Mutating a minibinder against dUTP diphosphatase

The site on this dUTP diphosphatase from Pseudomonadota poses a mixed chemical problem. It is built from loops and short stretches of strand, where acidic and basic side chains lie among leucines, prolines and glycines. A binder must cover the nonpolar patches while accommodating the charges and backbone groups between them. Every structure described here, and every rise or fall in affinity, is a computational estimate and not a measurement.

Target sequence: MELKVKKLHPEALLPRYGSEYAGCFDLHALLPETGGARLLPGDSLVVRTGLAFEIPASWSMDVFSRSGHGFKNGVRLANCVGIIDADYRGEVMVKLVNEGKAPLDILHGDRIAQAKLVPAPLVHFVEVEELGETARGEGGFGSTGVSA

Starting 69-residue binder: NSPDYYYSEIEIDGVRVKQLYFPKTGRVYAFFFYSDGSVKRKINKSSEVSDLETYEDEDGNPRVSFTLN

The predicted pose of the binder on its target:
């Protein structure tokens, strides 16, 4: 499966899978004018990637925090998960929030988020009075099959 | 053919340094870190460096070296 990506700046870095079994590809910071920025505790910062994507129809690109940012720095995406719709052709940007106790330096080329393509089929909602029965039903733990 | 950018992470006099070079624009970056990982110094212009060289390491990675002015 191919994902078309356009660099909006020559110093943008293409996404990259960090390991053989990576579940997400990395997104990198584009900060050519300053080389970097410092994200203080309690502050937020919008960081450019310099990338735009042509996401296939019936898919989305979902954007997540890096585990290192969360575990080590208390830094996360402001919106928890970014969902990029298949018709969006603009730049992907990442808003980071520092909920930790120490500053985080974000440098040009740093990994600032990770992302993956996710199936996003459009559903038609059908309201019903009842749902089909299962052994689990709504009975909770220990319940199987017929309650009577 | 040519990589989009060259990169190295080295140590100079106990200071960890991350280096990037982008051939299409000629821009270089060098980031120097204190031992606690905070940024000591940033360079993001080619006019601040000399003796820029690029090479491929034994694993095929595109590497860069330069000296500060």
């Amino acid at each position: 499966m191919e994902l078309k990506v356009k660099k909006l700046h020559p110093e943008a870095l293409l996404p990259r899978y960090g390991s053989e079994y990576a579940g997400c590809f990395d997104l990198h910071a584009l900060l050519p004018e300053t080389g970097g920025a410092r994200l203080l505790p309690g502050d937020s910062l919008v960081v450019r990637t310099g990338l735009a994507f042509e996401i296939p129809a019936s898919w989305s690109m979902d954007v997540f925090s890096r585990s290192g940012h969360g575990f080590k720095n208390g830094v996360r995406l402001a919106n928890c998960v970014g969902i990029i719709d298949a018709d969006y052709r603009g730049e992907v940007m990442v808003k980071l929030v520092n909920e930790g106790k120490a500053p985080l330096d974000i440098l040009h080329g740093d990994r600032i988020a990770q992302a993956k393509l996710v199936p996003a089929p459009l559903v038609h909602f059908v309201e019903v009075e009842e749902l089909g029965e299962t052994a689990r039903g709504e009975g909770g733990f220990g319940s199987t099959g017929v309650s009577a | 053919n040519s990589p989009d950018y060259y990169y190295s992470e080295i140590e100079i006099d106990g200071v960890r340094v991350k280096q990037l070079y982008f051939p299409k624009t000629g821009r270089v970056y060098a980031f120097f870190f204190y031992s606690d990982g905070s940024v000591k110094r940033k360079i993001n212009k080619s006019s601040e460096v000399s003796d820029l060289e690029t090479y491929e390491d034994e694993d095929g990675n595109p590497r860069v070296s330069f000296t500060l002015n």

In the starting model, binder strands 2 and 3 lay L20, F22, Y29, F31 and F33 across a target surface that includes E11, L13, G35, L107 and H108. Binder D4, K18 and R27 form salt bridges with target K7, D110 and E11, respectively. Mutations always refer to the binder, and each variant is made from, and compared with, the best design so far.

Variant 1. K18E, L20V and F31M together have a strongly negative predicted effect. No reliable complex is modelled, so only the old contacts offer clues. Binder K18 pairs with target D110, which glutamate would probably repel. Valine shortens the side chain touching target H108, and methionine replaces a ring lying against target G35, L107 and H108.

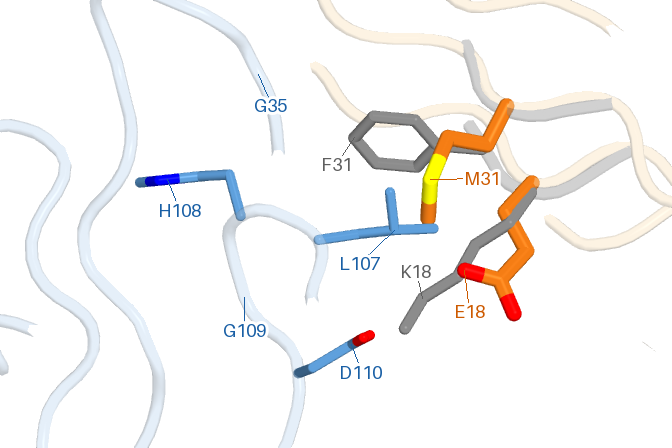
F31M and K18E, overlaid on the earlier pose near target G35, L107, H108 and D110, with old side chains gray, new ones orange and target residues blue. The close-ups each come from a single predicted structure, whose polar contacts are dashed; the text goes by what most predictions agree on, which may be fewer bonds.

Variant 2. With L20M, F22S, R27L and S38A, predicted affinity decreases sharply. The binder's placement becomes uncertain. Serine is too small to replace the F22 ring against target E11, L13 and H108, and leucine cannot reproduce the salt bridge from binder R27 to target E11. Either loss could contribute.

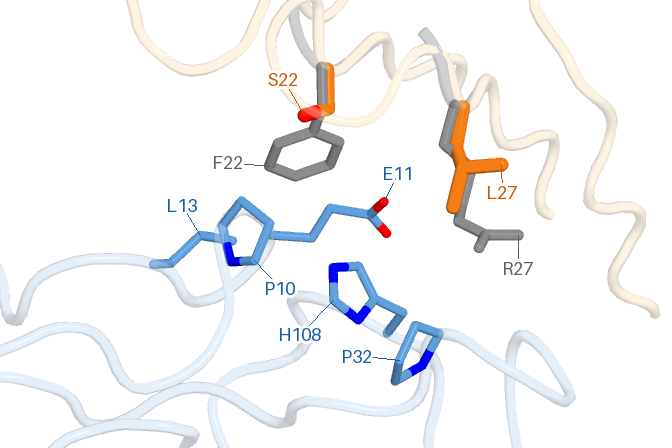
F22S and R27L, overlaid on the earlier pose near target E11, L13, P32 and H108.

Variant 3. The combination of L20I, F22Y, Y29W and F31M is expected to be a much weaker binder. Although the substitutions look conservative, no dependable pose emerges. All four alter residues touching target H108. Tryptophan also lacks the hydroxyl of binder Y29, which hydrogen-bonds to target E11, and may fit poorly beside target P32 and G35.

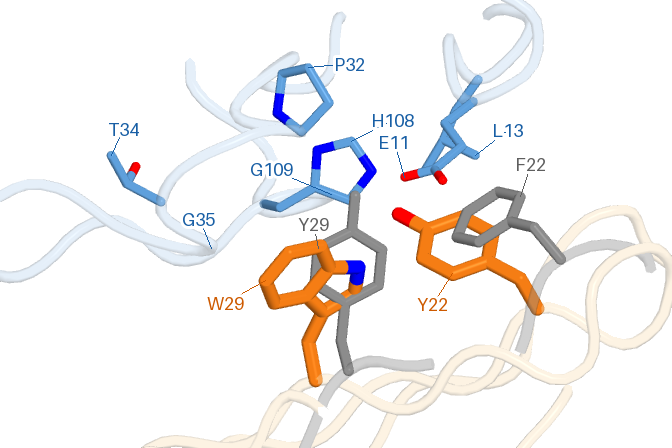
Y29W and F22Y near target E11, L13, P32, G35 and H108.

Variant 4. P3S, D4E and V39Y cause a large decrease in predicted affinity. The model cannot place this binder with confidence. Binder P3 has no lasting target contact, and glutamate keeps the charge that D4 offers target K7. Tyrosine may be too bulky where binder V39 meets target D105 and L107, though this mutation is not isolated.

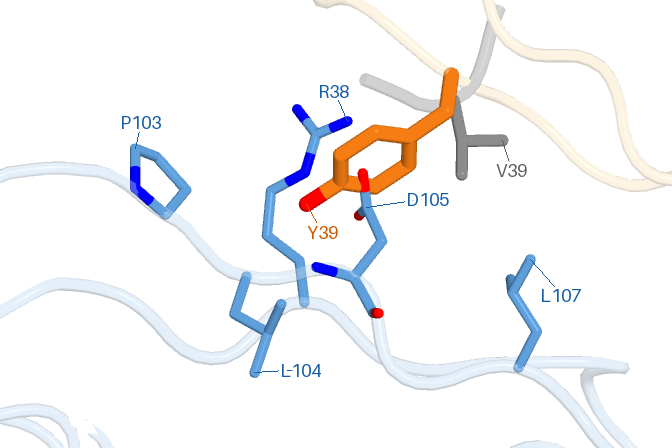
V39Y, overlaid on the earlier pose near target R38, D105 and L107.

Variant 5. For S38N with K42P, the predicted effect is positive. Neither new side chain does much directly: binder N38 grazes target R38, and proline gives up the contacts of K42 with target T34, G36 and L107. Elsewhere, binder Y29, G37 and R41 gain hydrogen bonds to target P32, R38 and T34, respectively, while binder N44 loses its bonds to the target backbone. Proline may stiffen the loop in a shape that presents its neighbours better. Both mutations are carried forward.

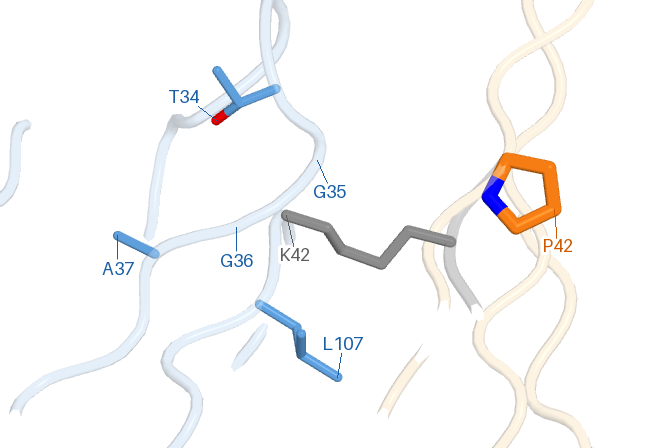
K42P near target T34, G35, G36 and L107.

Variant 6. F31Y and F33W yield what is expected to be a far weaker binder. The pose changes. Binder W33 extends from target L107 to G36 and A37 and hydrogen-bonds to D105, while binder Y31 leaves target G35 and L107 for E11 and H108. The larger rings may be unable to share the original arrangement, and their new contacts apparently do not compensate.

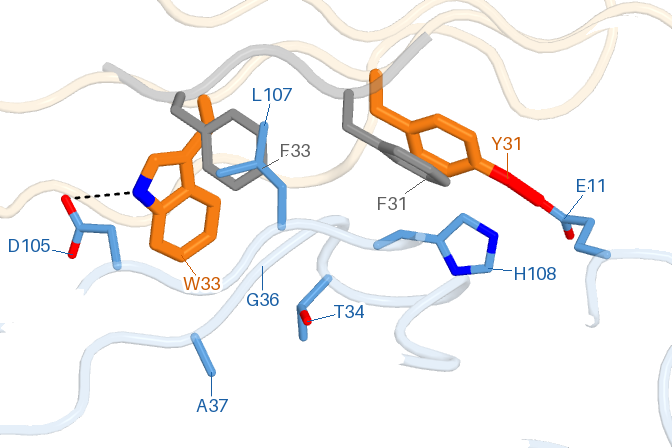
F33W and F31Y near target E11, G36, D105, L107 and H108, with the old binder overlaid on the new pose.

Variant 7. D4Q, Y5R, F31Y and N44K increase predicted affinity. Binder Q4 trades the salt bridge to target K7 for a hydrogen bond, rests against target L13 and L14, and bonds to the L14 backbone. Binder R5 keeps contact with target L13 and adds a bond to the G109 backbone. Binder Y31 now stays on target G35 and L107 and bonds to the G35 backbone, so tyrosine can fit here, while binder K44 makes no lasting contact. The added backbone bonds plausibly explain the gain, and all four mutations are kept.

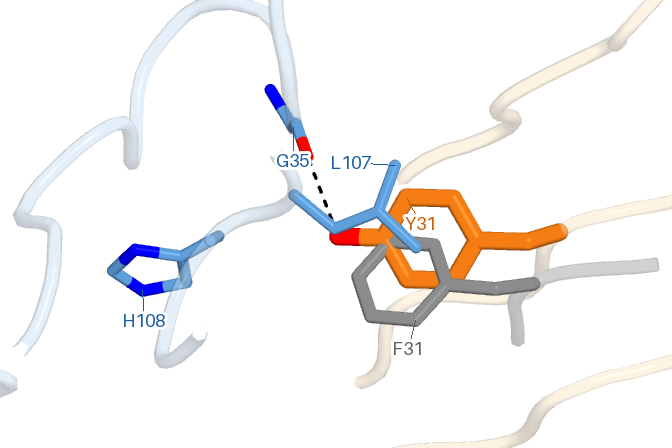
F31Y near target G35, L107 and H108.

Variant 8. The predicted effect of L20Y, R27K and G37M is strongly negative. Binder Y20 reaches target L107 and hydrogen-bonds to D110. Binder K27 preserves the salt bridge to target E11 but loses arginine's bond to the P32 backbone, and binder M37 loses glycine's backbone bond to target R38. Binder Q4 also releases target K7. Keeping the charge at position 27 is not enough to offset these changes.

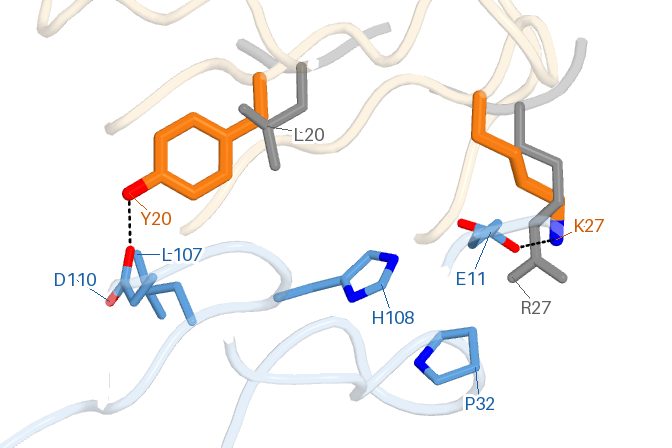
R27K and L20Y near target E11, P32, L107 and D110.

Variant 9. With R5M, R27W, F33N and I43M, the design is expected to bind much more weakly. No trustworthy pose is found. Replacing both arginines probably sacrifices the bond from binder R5 to the target G109 backbone, along with the bonds from binder R27 to target E11 and P32. The other mutations alter contacts with target L107 and T34.

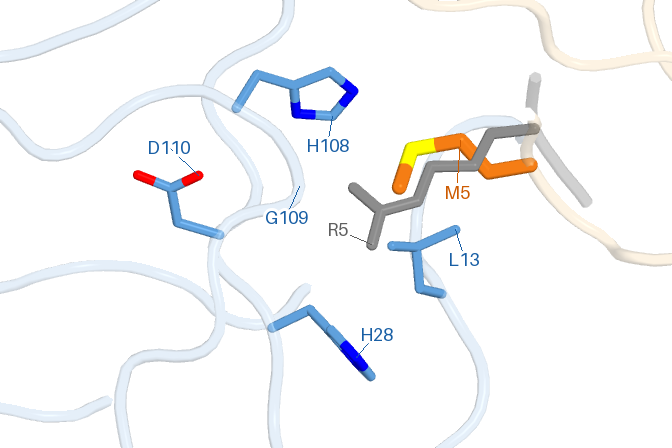
R5M near target L13, H108, G109 and D110.

Variant 10. Predicted affinity decreases steeply with Q4M, R41S and I43W. The pose shifts. Binder M4 touches target L13 and R16 but lacks glutamine's hydrogen bonds to K7 and L14. Binder S41 loses arginine's bonds to the backbone of target T34 and G36, and binder W43 lies against target E33 instead of T34. Losing polar anchors in two separate loops may let the binder slide.

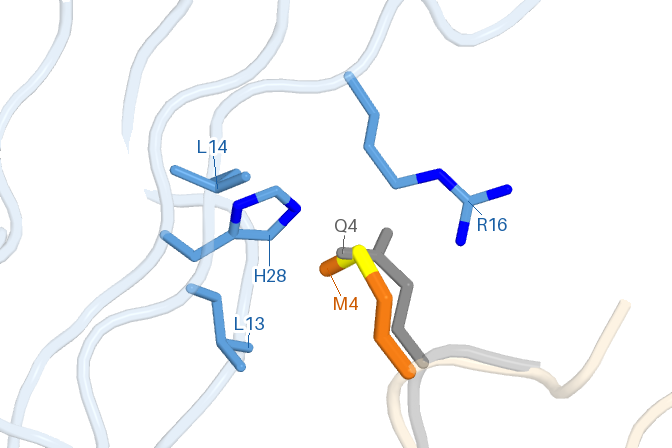
Q4M near target L13, L14 and R16, with the old binder overlaid on the new pose.

Variant 11. Q4Y and V39Y have a large negative predicted effect. The complex is too uncertain to interpret. A rigid ring is unlikely to reproduce the hydrogen bonds from binder Q4 to target K7 and L14. Binder V39 only brushes target R38 and D105, but V39Y also appears in variant 4, so bulk there remains suspect.

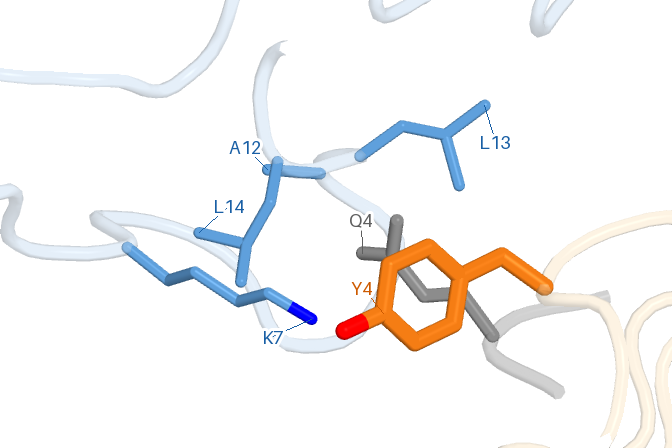
Q4Y near target K7, L13 and L14.

Variant 12. F22K with R27V is expected to make a far weaker binder. No convincing pose results. Both original residues touch target E11: valine removes the salt bridge, and lysine removes the ring that also meets target H108. A positive charge at binder position 22 apparently cannot stand in for that pair.

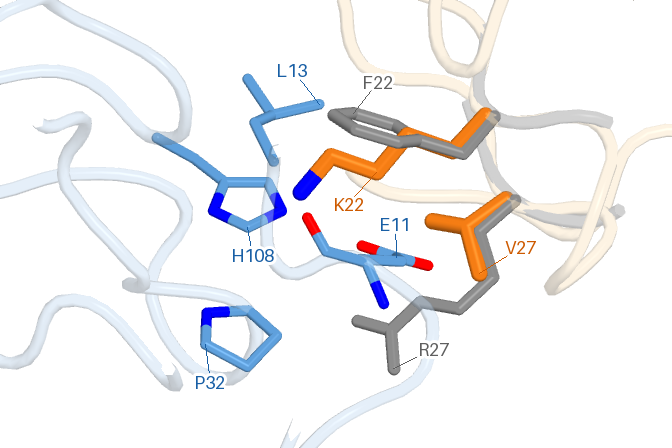
F22K and R27V, overlaid on the earlier pose near target E11, P32 and H108.

Variant 13. K18Y, F22I, K24Y and Y29F greatly decrease predicted affinity. The binding geometry is unresolved. Phenylalanine removes the hydroxyl through which binder Y29 bonds to target E11 and H108, and K18Y removes the charge paired with target D110. Contacts from binder F22 to target E11 and H108, and from binder K24 to target P10, are also at stake.

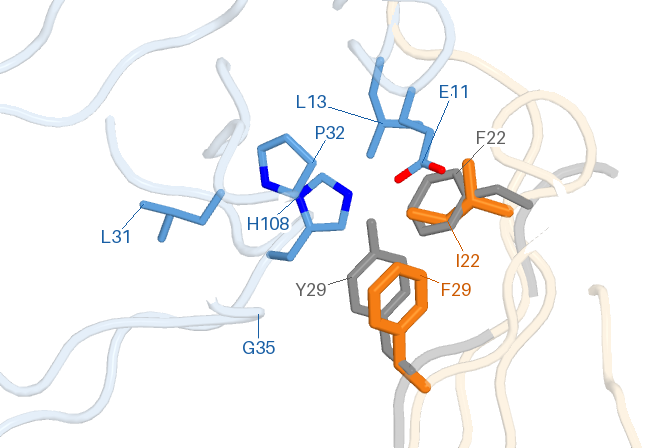
Y29F and F22I, overlaid on the earlier pose near target E11, P32, G35 and H108.

Variant 14. For F22Y, V39L and I43Q, the predicted effect is strongly negative. Binder Y22 keeps the ring contacts and adds hydrogen bonds to the backbone of target H108 and G109, while binder L39 stays peripheral. However, binder Q43 loses isoleucine's contact with target T34, and binder R27 and G37 lose their bonds to target P32 and R38. These losses may outweigh the gains, though the contacts hardly explain so large a drop.

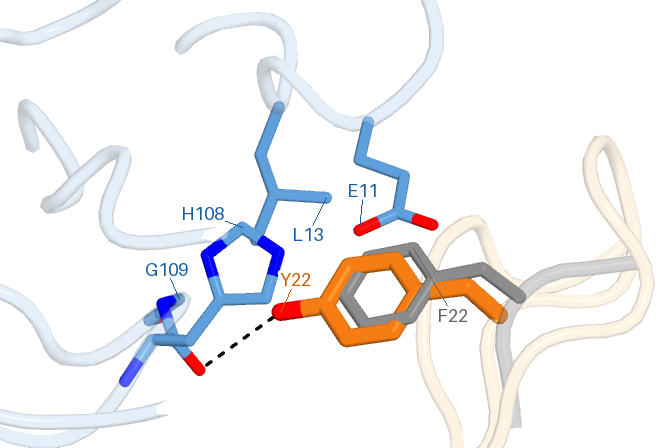
F22Y near target E11, L13, H108 and G109.

Variant 15. Q4E, R5Y, F22P and R41L produce a much weaker predicted binder. Its pose cannot be assigned reliably. The original side chains at binder positions 4, 5 and 41 donate hydrogen bonds to the backbone of target L14, G109, T34 and G36, which the replacements are unlikely to match. Proline also removes the ring at position 22 and may distort strand 2.

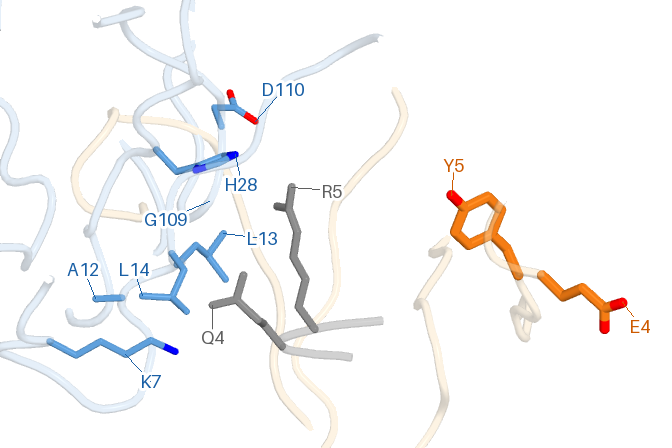
R5Y and Q4E, overlaid on the earlier pose near target K7, L13, L14 and G109.

Variant 16. With L20Q, F22Y and N38S, predicted affinity increases. Where binder L20 only skims target H108, glutamine hydrogen-bonds to its backbone. Binder Y22 adds target L13 to the ring's contacts with E11 and H108, and the restored binder S38 grazes target R38. The new bond and broader ring contact may outweigh a close approach of like charges between binder K24 and target K7. F22Y also occurs in variants 3 and 14, so any benefit seems to depend on its companions. All three mutations are retained.

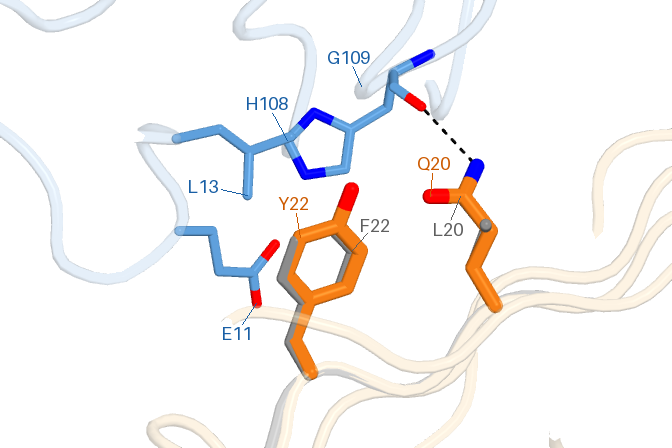
F22Y and L20Q near target E11, L13, H108 and G109.

Variant 17. Y22H and R41E have a severely negative predicted effect. No credible complex is obtained. Histidine offers a smaller, more polar ring to target E11, L13 and H108. Glutamate cannot donate the hydrogen bonds that binder R41 makes to the backbone of target T34 and G36.

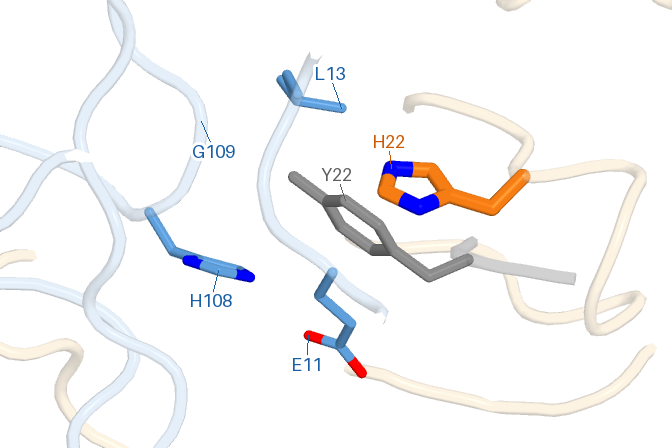
Y22H, overlaid on the earlier pose near target E11, L13 and H108.

Variant 18. The combination of Q4R, R5K and Y22F is expected to be a weaker binder. Binder R4 keeps the bond to the target L14 backbone and gains one to H28, but it loses target K7 and approaches the like-charged R16. Binder K5 loses the bond to target G109, and binder F22 no longer reaches target L13. Repulsion and lost contacts together offer a likely explanation.

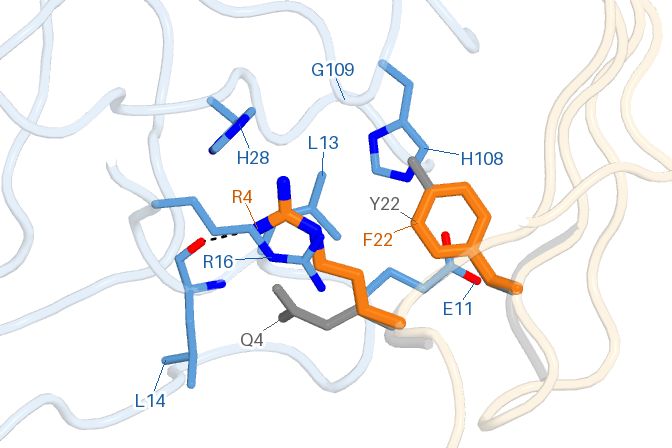
Q4R and Y22F near target L13, L14, R16, H28 and H108.

The best design overall is variant 16, which differs from the start by D4Q, Y5R, L20Q, F22Y, F31Y, K42P and N44K. It has a confidently modelled interface and is expected to be a much stronger binder than the starting design.

Final sequence: NSPQRYYSEIEIDGVRVKQQYYPKTGRVYAYFFYSDGSVKRPIKKSSEVSDLETYEDEDGNPRVSFTLN

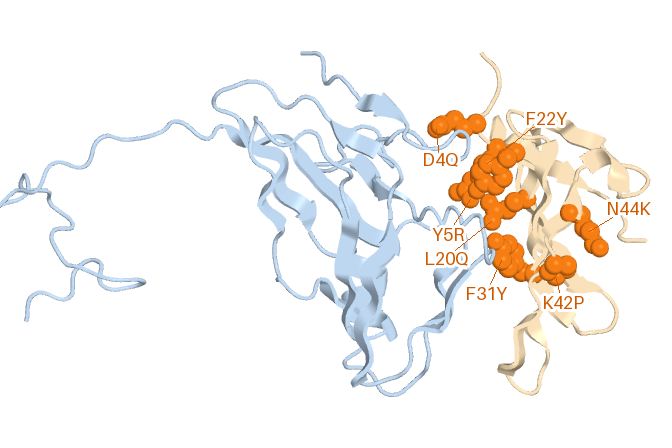
The final complex, with the target pale blue, the binder pale orange and side chains that differ from the start shown as orange spheres.

Because every variant combines mutations, individual preferences remain inferences. The predictions favor an aromatic centre, with tyrosines at binder positions 22, 29 and 31 and phenylalanine at 33, covering target L13, P32, G35, L107 and H108. Target E11 is best served by a salt bridge from binder R27 and hydrogen bonds from binder T25 and Y29.

Around this centre, the predictions favor side chains that donate hydrogen bonds to the target backbone: glutamine at binder position 4 for target L14, arginine at 5 for G109, glutamine at 20 for H108, and arginine at 41 for T34 and G36. Glycine at binder position 37, proline at 42 and isoleucine at 43 suit the neighbouring edge. They disfavor designs that strip away these donors, replace the ring at 22 with a small or nonaromatic residue, introduce tryptophan at 29 or 33 or tyrosine at 39, or bring positive charge close to target R16.